# Tuning a minibinder against a TNT domain

The target is a TNT domain-containing protein from Arsukibacterium sp. MJ3.

Target sequence: MKLGKQTSKRLTRKVDDVVWPPNRGFDGDSVPASLIPGAKIDRFGSPHGTFVSPDGTPFSARSLPASSANKPLNTYVVVKPIQVEAGNAAPWFNQPGGGIQFELPKTVQELVDSGHLK

Starting binder: QRRRRELERFERLFRKFRRLARQLRKAEGSGDPEAAAELRRKAKRYAQPLKDGPYVSFPDFDD

The two are predicted to dock like this:
Amino acid sequence: MKLGKQTSKRLTRKVDDVVWPPNRGFDGDSVPASLIPGAKIDRFGSPHGTFVSPDGTPFSARSLPASSANKPLNTYVVVKPIQVEAGNAAPWFNQPGGGIQFELPKTVQELVDSGHLK
Amino acid sequence: QRRRRELERFERLFRKFRRLARQLRKAEGSGDPEAAAELRRKAKRYAQPLKDGPYVSFPDFDD
């Protein structure tokens, strides 16, 4: 309802015109943190993004577009410490959010290539 | 299951920690060292059980 209701913008319904959440999707402030070796994190879809969650975080807690549920859920393991911004996902895309999200300093693919993720 | 409850507990603790970290940044920005010291002590108490989990440490609160 509140996320799907566009009071003045019709164009936000196109894929190219997806209305992304402000503040990089964080509900309030993020906090600097370090992902520790052995941590398991996952992400729906492409390794070319910078957001991941603790493994097994429910889809609805991630505040992703509904189409993302059709993408594979890919799991990664931290090999070397990674400095991240940690926070809770804001409600968006008619999803309740509230799950933990980590904003990586580089894409998942770049961190796999550097040996930080596997 | 137990894993889901552990994640929910982590989320609750992290939310409390995040609020304290925000208050700490405000106290530091306003030049109130006593408030900042107290907020840092409180934040460290929440950071400890988060660090005992399987995901993160908080370098700004280790020392």
């Amino acid at each position: 309802m509140k996320l799907g209701k566009q009071t003045s913008k019709r164009l936000t319904r196109k894929v190219d015109d997806v209305v992304w959440p402000p503040n990089r999707g964080f509900d309030g402030d993020s906090v600097p943190a370090s992902l520790i070796p052995g941590a398991k994190i996952d992400r729906f879809g492409s390794p070319h993004g910078t957001f991941v969650s603790p493994d097994g975080t429910p889809f609805s807690a991630r505040s992703l577009p509904a189409s993302s549920a059709n993408k594979p859920l890919n799991t990664y393991v931290v090999v070397k410490p990674i400095q991240v911004e940690a926070g809770n996902a804001a409600p968006w895309f008619n999803q309740p959010g509230g799950g933990i999200q980590f904003e990586l300093p580089k894409t998942v693919q770049e961190l796999v290539d550097s040996g930080h993720l596997k | 299951q137990r894993r889901r409850r552990e994640l929910e507990r982590f989320e609750r603790l992290f939310r409390k920690f995040r609020r304290l970290a925000r208050q700490l940044r405000k106290a530091e920005g306003s030049g109130d060292p006593e408030a900042a010291a107290e907020l840092r002590r409180k934040a460290k108490r929440y950071a400890q059980p988060l660090k005992d989990g399987p995901y993160v440490s908080f370098p700004d609160f280790d020392d």

Every structure and binding effect here comes from computation rather than measurement.

## The first helix and the binder's loop

Q: In the starting design, our first reference, binder R15 grazes target N88 and G98, and binder D60 grazes target P32. What happens to binding with R15Y/D60N?

A: It probably deteriorates. Y15 rests against target N88, and N60 stays at the fringe of P32. Elsewhere, binder L7, F58 and P59 lose contact with target P54, V31 and S34, respectively. A bulky ring at position 15 may shift how the binder sits, but the two substitutions cannot be separated.

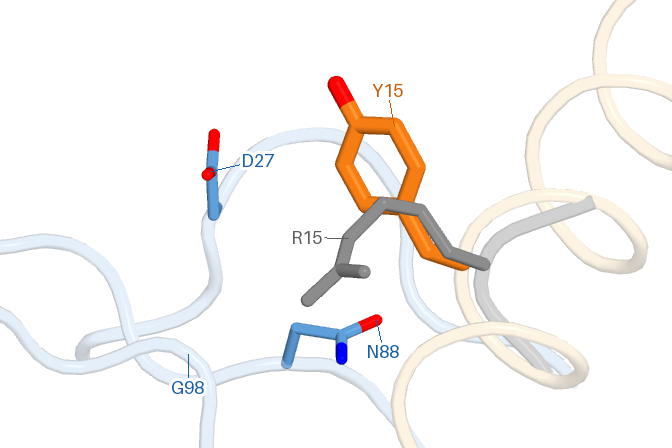
R15Y near target D27, N88 and G98, with the old side chain gray, the new one orange and target residues blue. Here and below, any dashes link polar atoms that lie close in one sampled model; only those that persist from model to model count as bonds in the text.

Q: Binder F17, on the first helix, leans against target V31. What is the impact of F17A on binding strength?

A: Predicted strength decreases. Alanine cannot reach the target, and binder F14 also slips off V31. The large ring may help cover this hydrophobic spot or brace the binder around it.

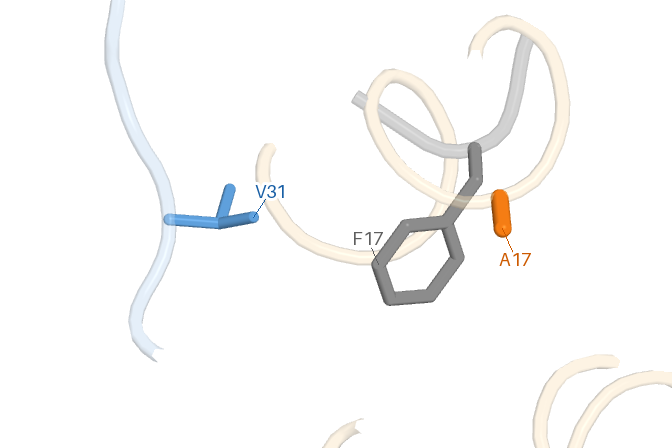
F17A beside target V31.

Q: Binder R15 only brushes the target, while S57, in the binder's loop, makes a backbone-to-backbone hydrogen bond with target S34. Does R15A/S57R help, hurt or come out neutral?

A: It is predicted to be neutral. A15 makes no lasting contact. R57 keeps the backbone bond, which needs no particular side chain, and lies against target I36. Either both substitutions matter little or they cancel.

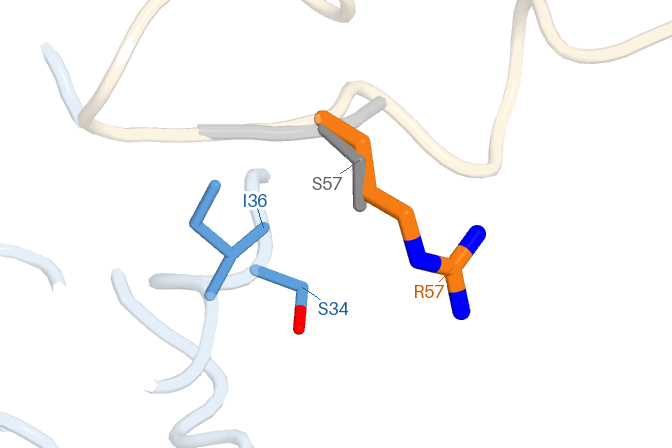
S57R with target S34 and I36.

Q: Binder R3, near the start of the first helix, forms a salt bridge with target D55, and binder S57 holds the backbone of target S34. Which way does affinity move with R3A/S57R?

A: Downward, in the prediction. R57 behaves as before, but A3 loses touch with the target. Since S57R was tolerated in the previous pairing, shortening position 3 is the likelier cause, though it is not tested alone.

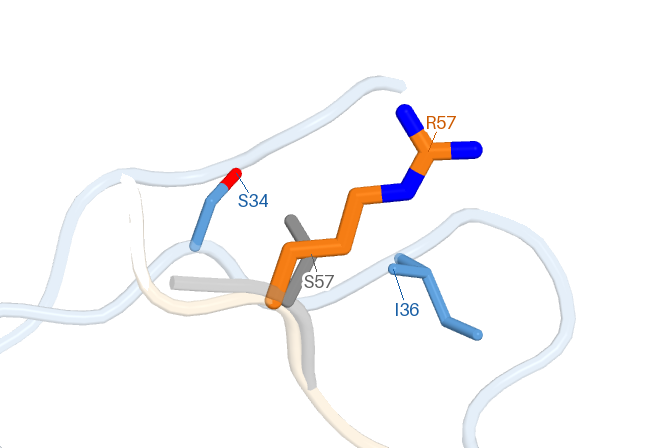
S57R alongside target S34 and I36.

Q: Binder R3 pairs with target D55, and binder L7, a turn along the helix, sits against target P54. How should R3K/L7K rank against the reference?

A: About level in predicted binding. K3 gives up the salt bridge and lies near the like charge of target K40. K7, however, forms its own salt bridge with D55 and a hydrogen bond to that residue's backbone. Handing the acidic partner to a neighbor plausibly offsets the losses.

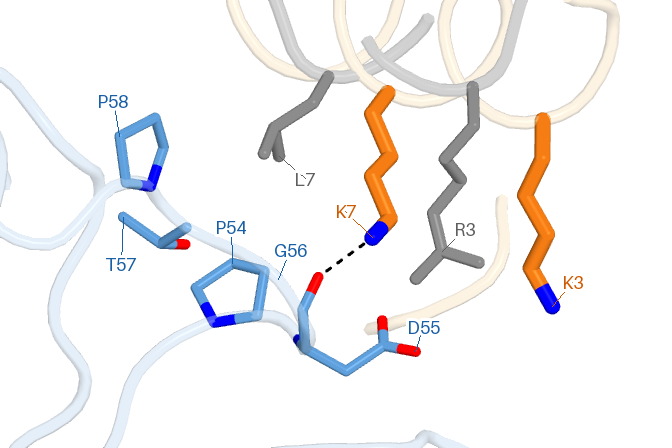
R3K/L7K near target P54, D55, G56, T57 and P58.

## Around target D29 and N88

Q: Binder R18 hydrogen-bonds to target N88 and the backbone of D27, and lies across D29 and V31. Binder S57 bonds to the backbone of target S34. What happens to binding with R18K/S57V?

A: It probably stays level. K18 keeps both hydrogen bonds and adds one to the backbone of target D29, while V57 keeps its backbone bond and touches target I36. Lysine seems a workable stand-in for arginine among these hydrogen-bond acceptors.

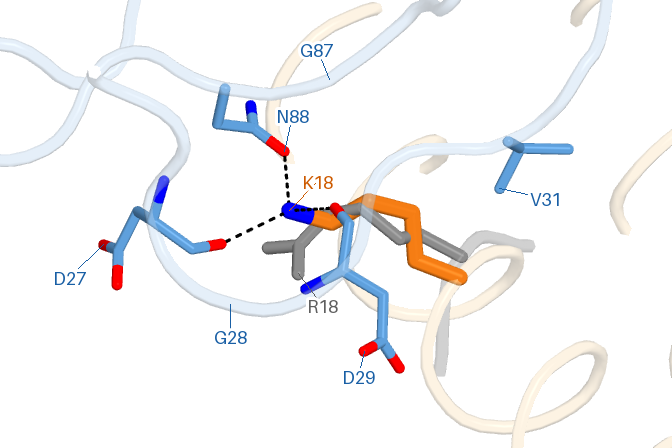
R18K among target D27, D29, V31 and N88.

Q: Binder R18 reaches target D27, D29, V31 and N88, while P49, in the binder's second helix, makes no sustained contact. How does R18K/P49K affect binding strength?

A: Strength is predicted to increase, and this variant becomes the reference. K18 again bonds to target N88 and the backbones of D27 and D29, this time also lying against D29. Binder F14 gains contact with N88, and K49 stays clear of the target.

Replacing a proline may steady the second helix, since proline lacks the backbone NH used in helical hydrogen bonds. Neither substitution is tested alone, however, so the credit belongs to the pair.

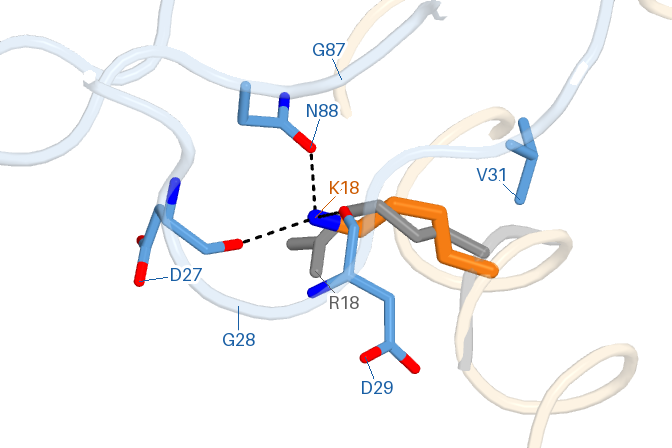
R18K with target D27, G28, D29, V31, G87 and N88.

## The helix ends and the second helix

Q: In the new reference, binder R3 makes a salt bridge with target D55 and bonds to its backbone. At the helix's far end, binder R25 pairs with target D29. Is R3M/R25L helpful, harmful or neutral?

A: Neutral, by prediction. M3 only skims target D55, L25 meets target M1, and binder L7 picks up target T57. Both salt bridges appear dispensable when long nonpolar side chains take over. Set beside the alanine and lysine variants, this hints that length may matter more than charge at position 3.

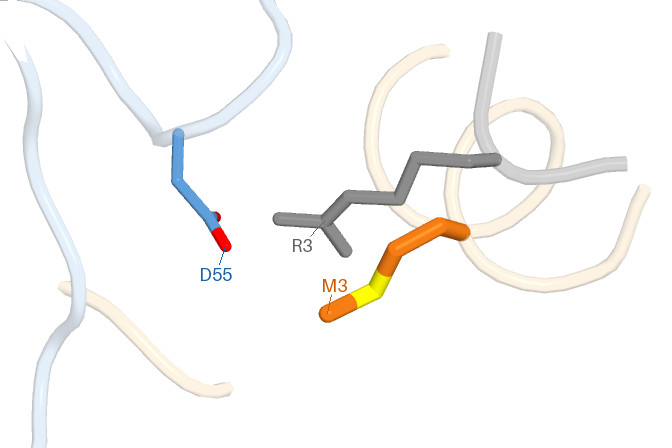
R3M next to target D55.

Q: Binder K44, on the second helix, has no persistent contact with the target. Where does affinity go with K44R?

A: It is expected to stay put. R44 does not engage the target either, and exchanging one long, positive side chain for another away from the interface probably changes little.

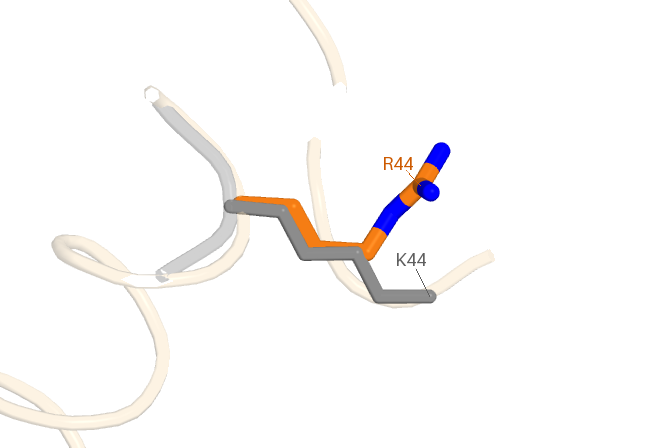
K44R, with no target residue close enough to be drawn.

## The middle of the first helix

Q: Binder F14 nestles among target V31, A86, G87, N88 and I100. Where should F14S rank relative to the reference?

A: Far below it in predicted binding. S14 retains only a glancing contact with target I100. Small residues such as glycine and alanine leave room for a broad ring to lie close to the target's strands. Serine is short and polar, so it probably leaves that largely hydrophobic surface uncovered.

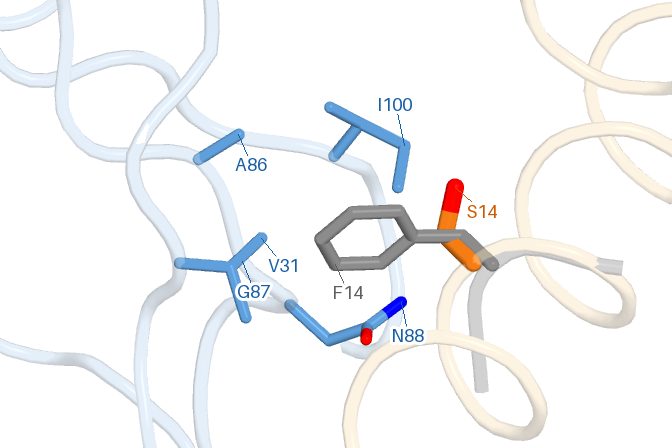
F14S facing target V31, A86, G87, N88 and I100.

Q: Binder F10 touches target I100, and binder E11 lies against G99 and I100. What becomes of binding with F10L/E11K?

A: It probably weakens. L10 still reaches target I100, while K11 moves over to G98. Leucine offers less surface than phenylalanine, and lysine reverses the charge while leaving the glutamate's contacts behind. Either could account for the drop.

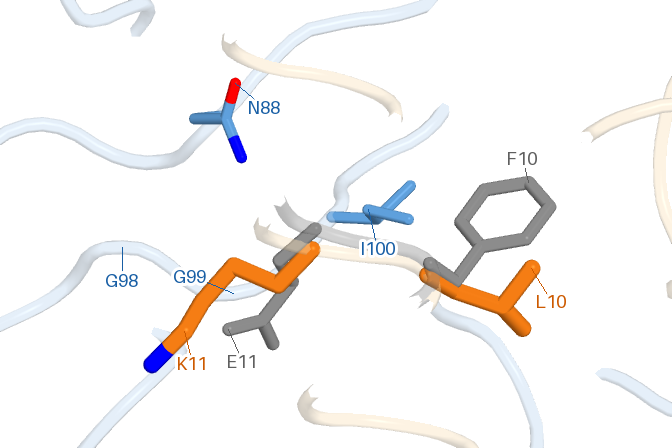
F10L/E11K near target N88, G98, G99 and I100.

Q: Binder F14 covers the patch around target V31 and I100. In the loop, binder Y55 bonds backbone to backbone with target I36, rests on P54 and hydrogen-bonds to D55. What does F14Q/Y55S do to binding strength?

A: Predicted strength falls sharply. The variant cannot be placed reliably on the target, so there are no new contacts to interpret. Replacing aromatic rings with polar side chains probably removes anchors from both helix and loop, though their separate shares are unknown.

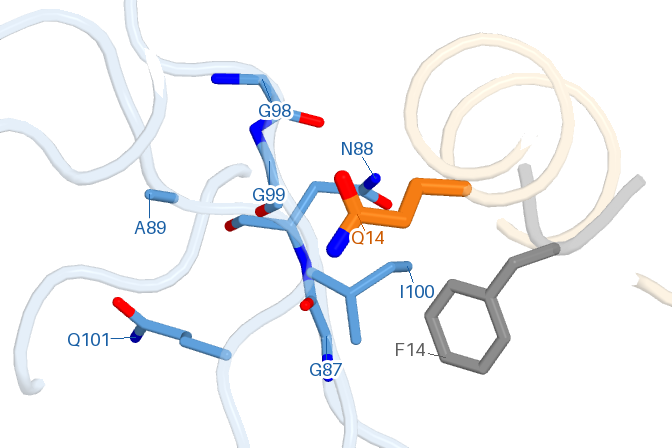
F14Q, with the variant laid onto the earlier design's pose, near target G87, N88, G99 and I100.

Q: In the current reference, binder R15 forms a salt bridge with target D27 and leans on N88. Does R15N help, hurt or make no difference?

A: It is predicted to help, and the reference now carries N15 along with K18 and K49. The asparagine trades the salt bridge for a hydrogen bond to target N88. Binder F10 gains target P54 and F102, while binder F14 lets go of N88, and binder F17 and F58 leave V31.

A compact amide may suit this spot because it can bond to N88 without crowding it, which neither alanine nor tyrosine did. The scattered changes suggest that the binder also settles a little differently.

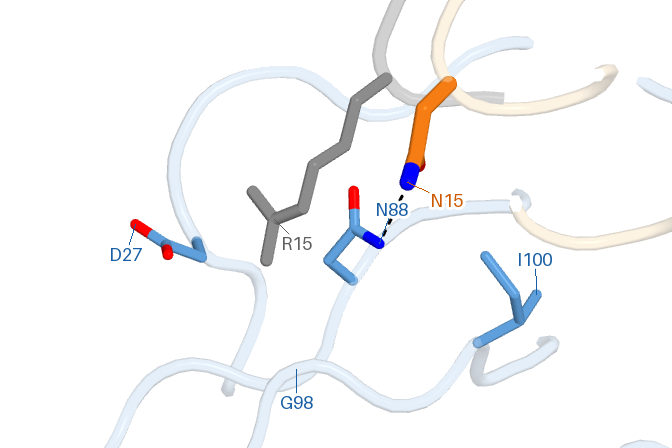
R15N with target D27, N88, G98 and I100.

## The loop along the target's strand, and the periphery

Q: Binder A21, on the first helix, just brushes target V31. Binder Y55 engages target I36, P54 and D55. Which direction does affinity take with A21V/Y55V?

A: Steeply downward, according to the prediction. V21 still only brushes target V31. V55 keeps the backbone bond to I36 and touches F102, but loses target P54 and the hydrogen bond to D55. Binder F10 also comes away from target P54 and F102.

Valine has neither tyrosine's reach nor its hydroxyl, making position 55 the likelier source of the loss. A21V may still contribute.

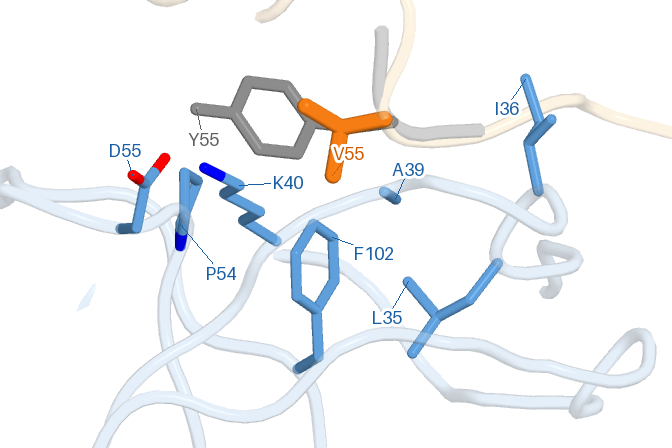
Y55V among target I36, K40, P54, D55 and F102.

Q: Binder E8, on the first helix, makes no regular contact, and binder S57 pairs with the backbone of target S34. How should E8A/S57R rank?

A: Level with the reference in predicted binding. A8 stays off the target, and R57 again keeps the backbone bond and touches target I36. Position 8 seems to have little part in recognition.

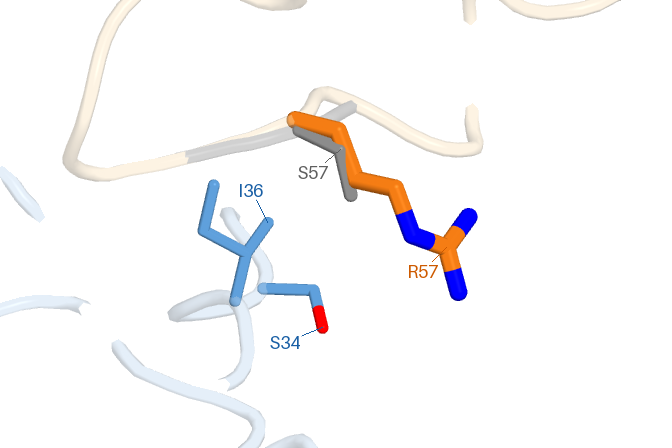
S57R against target S34 and I36.

Q: Binder R25 has its salt bridge to target D29, and binder S57 its backbone bond to target S34. What happens to binding with R25K/S57R?

A: It probably holds steady. K25 makes no lasting contact, R57 meets target I36, and binder R3 also loses its salt bridge to target D55. These outlying charge pairs may be worth little because water competes for exposed charges.

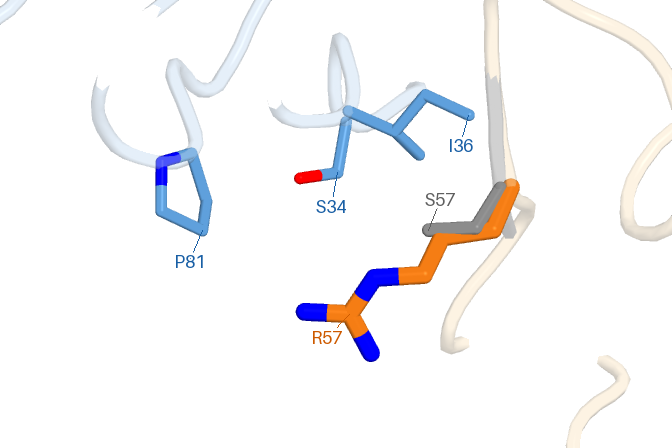
S57R near target S34, I36 and P81.

Q: The binder's own P54, in the loop just before Y55, grazes target I36 and A39. Binder S57 bonds to target S34. What is the impact of P54V/S57Q on binding strength?

A: A large decrease is predicted. Binder V54 now touches target P54, and Q57 keeps the backbone bond while meeting target I36. Binder F10 loses target P54 and F102, and binder P59 leaves S34.

Position 57 has accepted both arginine and valine, so suspicion falls on the lost proline, although this pair cannot prove it. Its rigid ring may hold the loop in shape, a job that needs little direct contact.

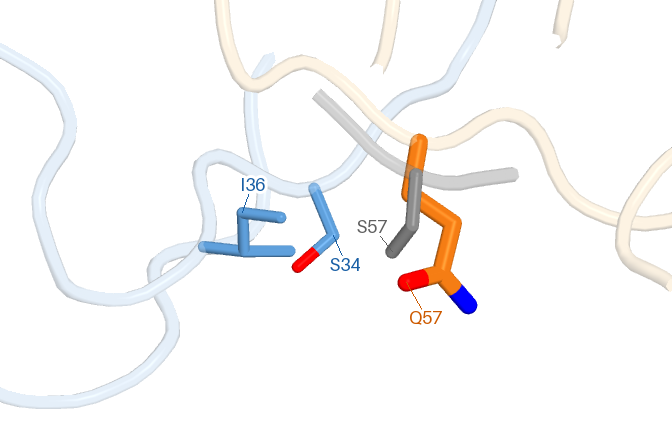
S57Q with target S34 and I36.

Q: Binder S57 meets target S34 through its backbone. Taken alone, is S57R a help, a hindrance or neutral?

A: It comes out neutral in the prediction. R57 preserves the bond and adds the familiar contact with target I36, while binder V56 and P59 pick up target S34 and A33, respectively. The extra contacts bring no clear gain, which suggests that the backbone does the useful work here.

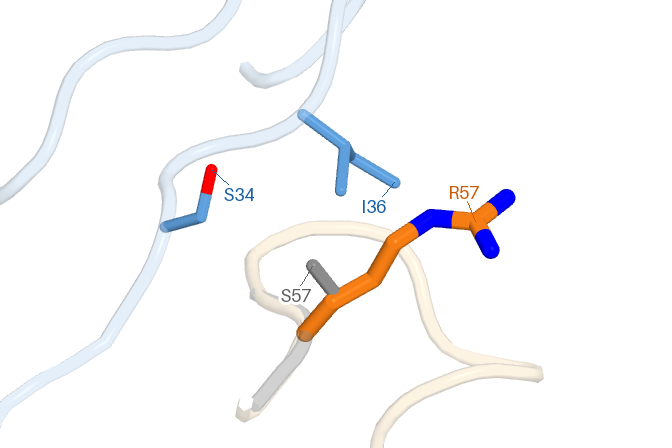
S57R on its own, beside target S34 and I36.

Q: Binder F61, near the end of the chain, has no settled contact with the target. Which way does affinity move with F61Y?

A: Nowhere, as far as the prediction shows. Y61 also stays off the target, so its added hydroxyl apparently finds no partner there.

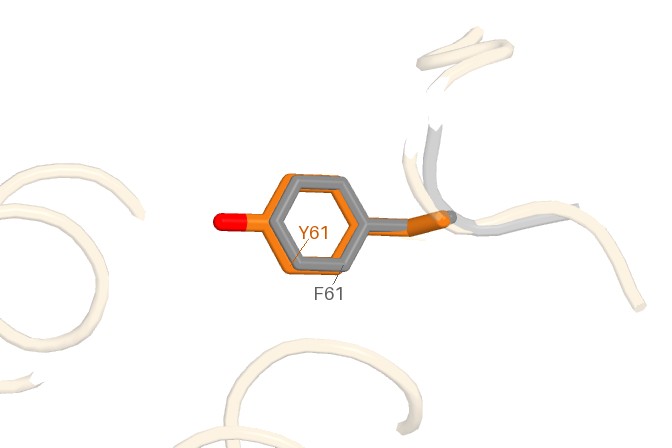
F61Y, with no target residue near enough to be shown.

## What this target wants

The best design carries R15N/R18K/P49K. It is predicted to bind far better than the starting design, and its interface is modelled with confidence.

Final binder: QRRRRELERFERLFNKFKRLARQLRKAEGSGDPEAAAELRRKAKRYAQKLKDGPYVSFPDFDD

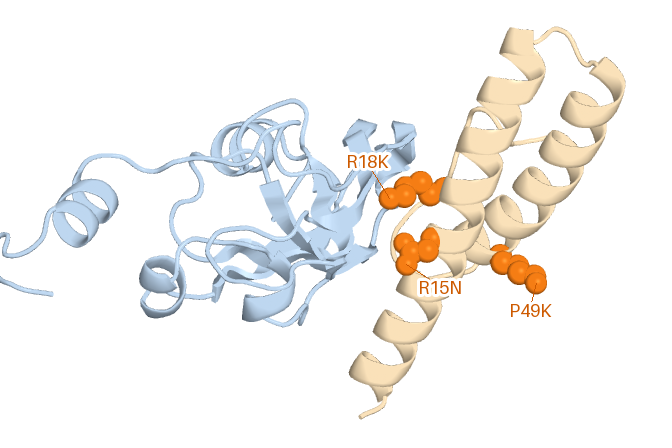
The whole final complex, with the target pale blue, the binder pale orange and the side chains that differ from the start as orange spheres.

The predictions favor large aromatic side chains on the first helix. Binder F14, over target V31, A86, G87 and I100, is the clearest case. F10, against target P54, I100 and F102, also looks worth keeping along with its neighbor E11. So does F17, although it has no steady contact in the final model.

Beside those rings, they favor hydrogen-bond donors for target N88: a compact asparagine at binder position 15, and lysine at 18, which gained in combination with K49 in the second helix.

In the binder's loop, they favor keeping P54 and Y55, though the evidence for both comes from paired substitutions. The backbones of binder positions 55 and 57 bond to target I36 and S34, with binder V56, F58 and P59 covering the surface around target A33 and S34. The side chain at 57 can vary, and positions 8, 25, 44 and 61 tolerate the substitutions tried. Position 3, near target D55, seems to prefer a long side chain, charged or not.

The changes to avoid, on these predictions, are a small or polar residue at 14, alanine at 17, and probably any loss of the loop's proline or tyrosine. Extra contacts or salt bridges at the rim are no guarantee of stronger predicted binding.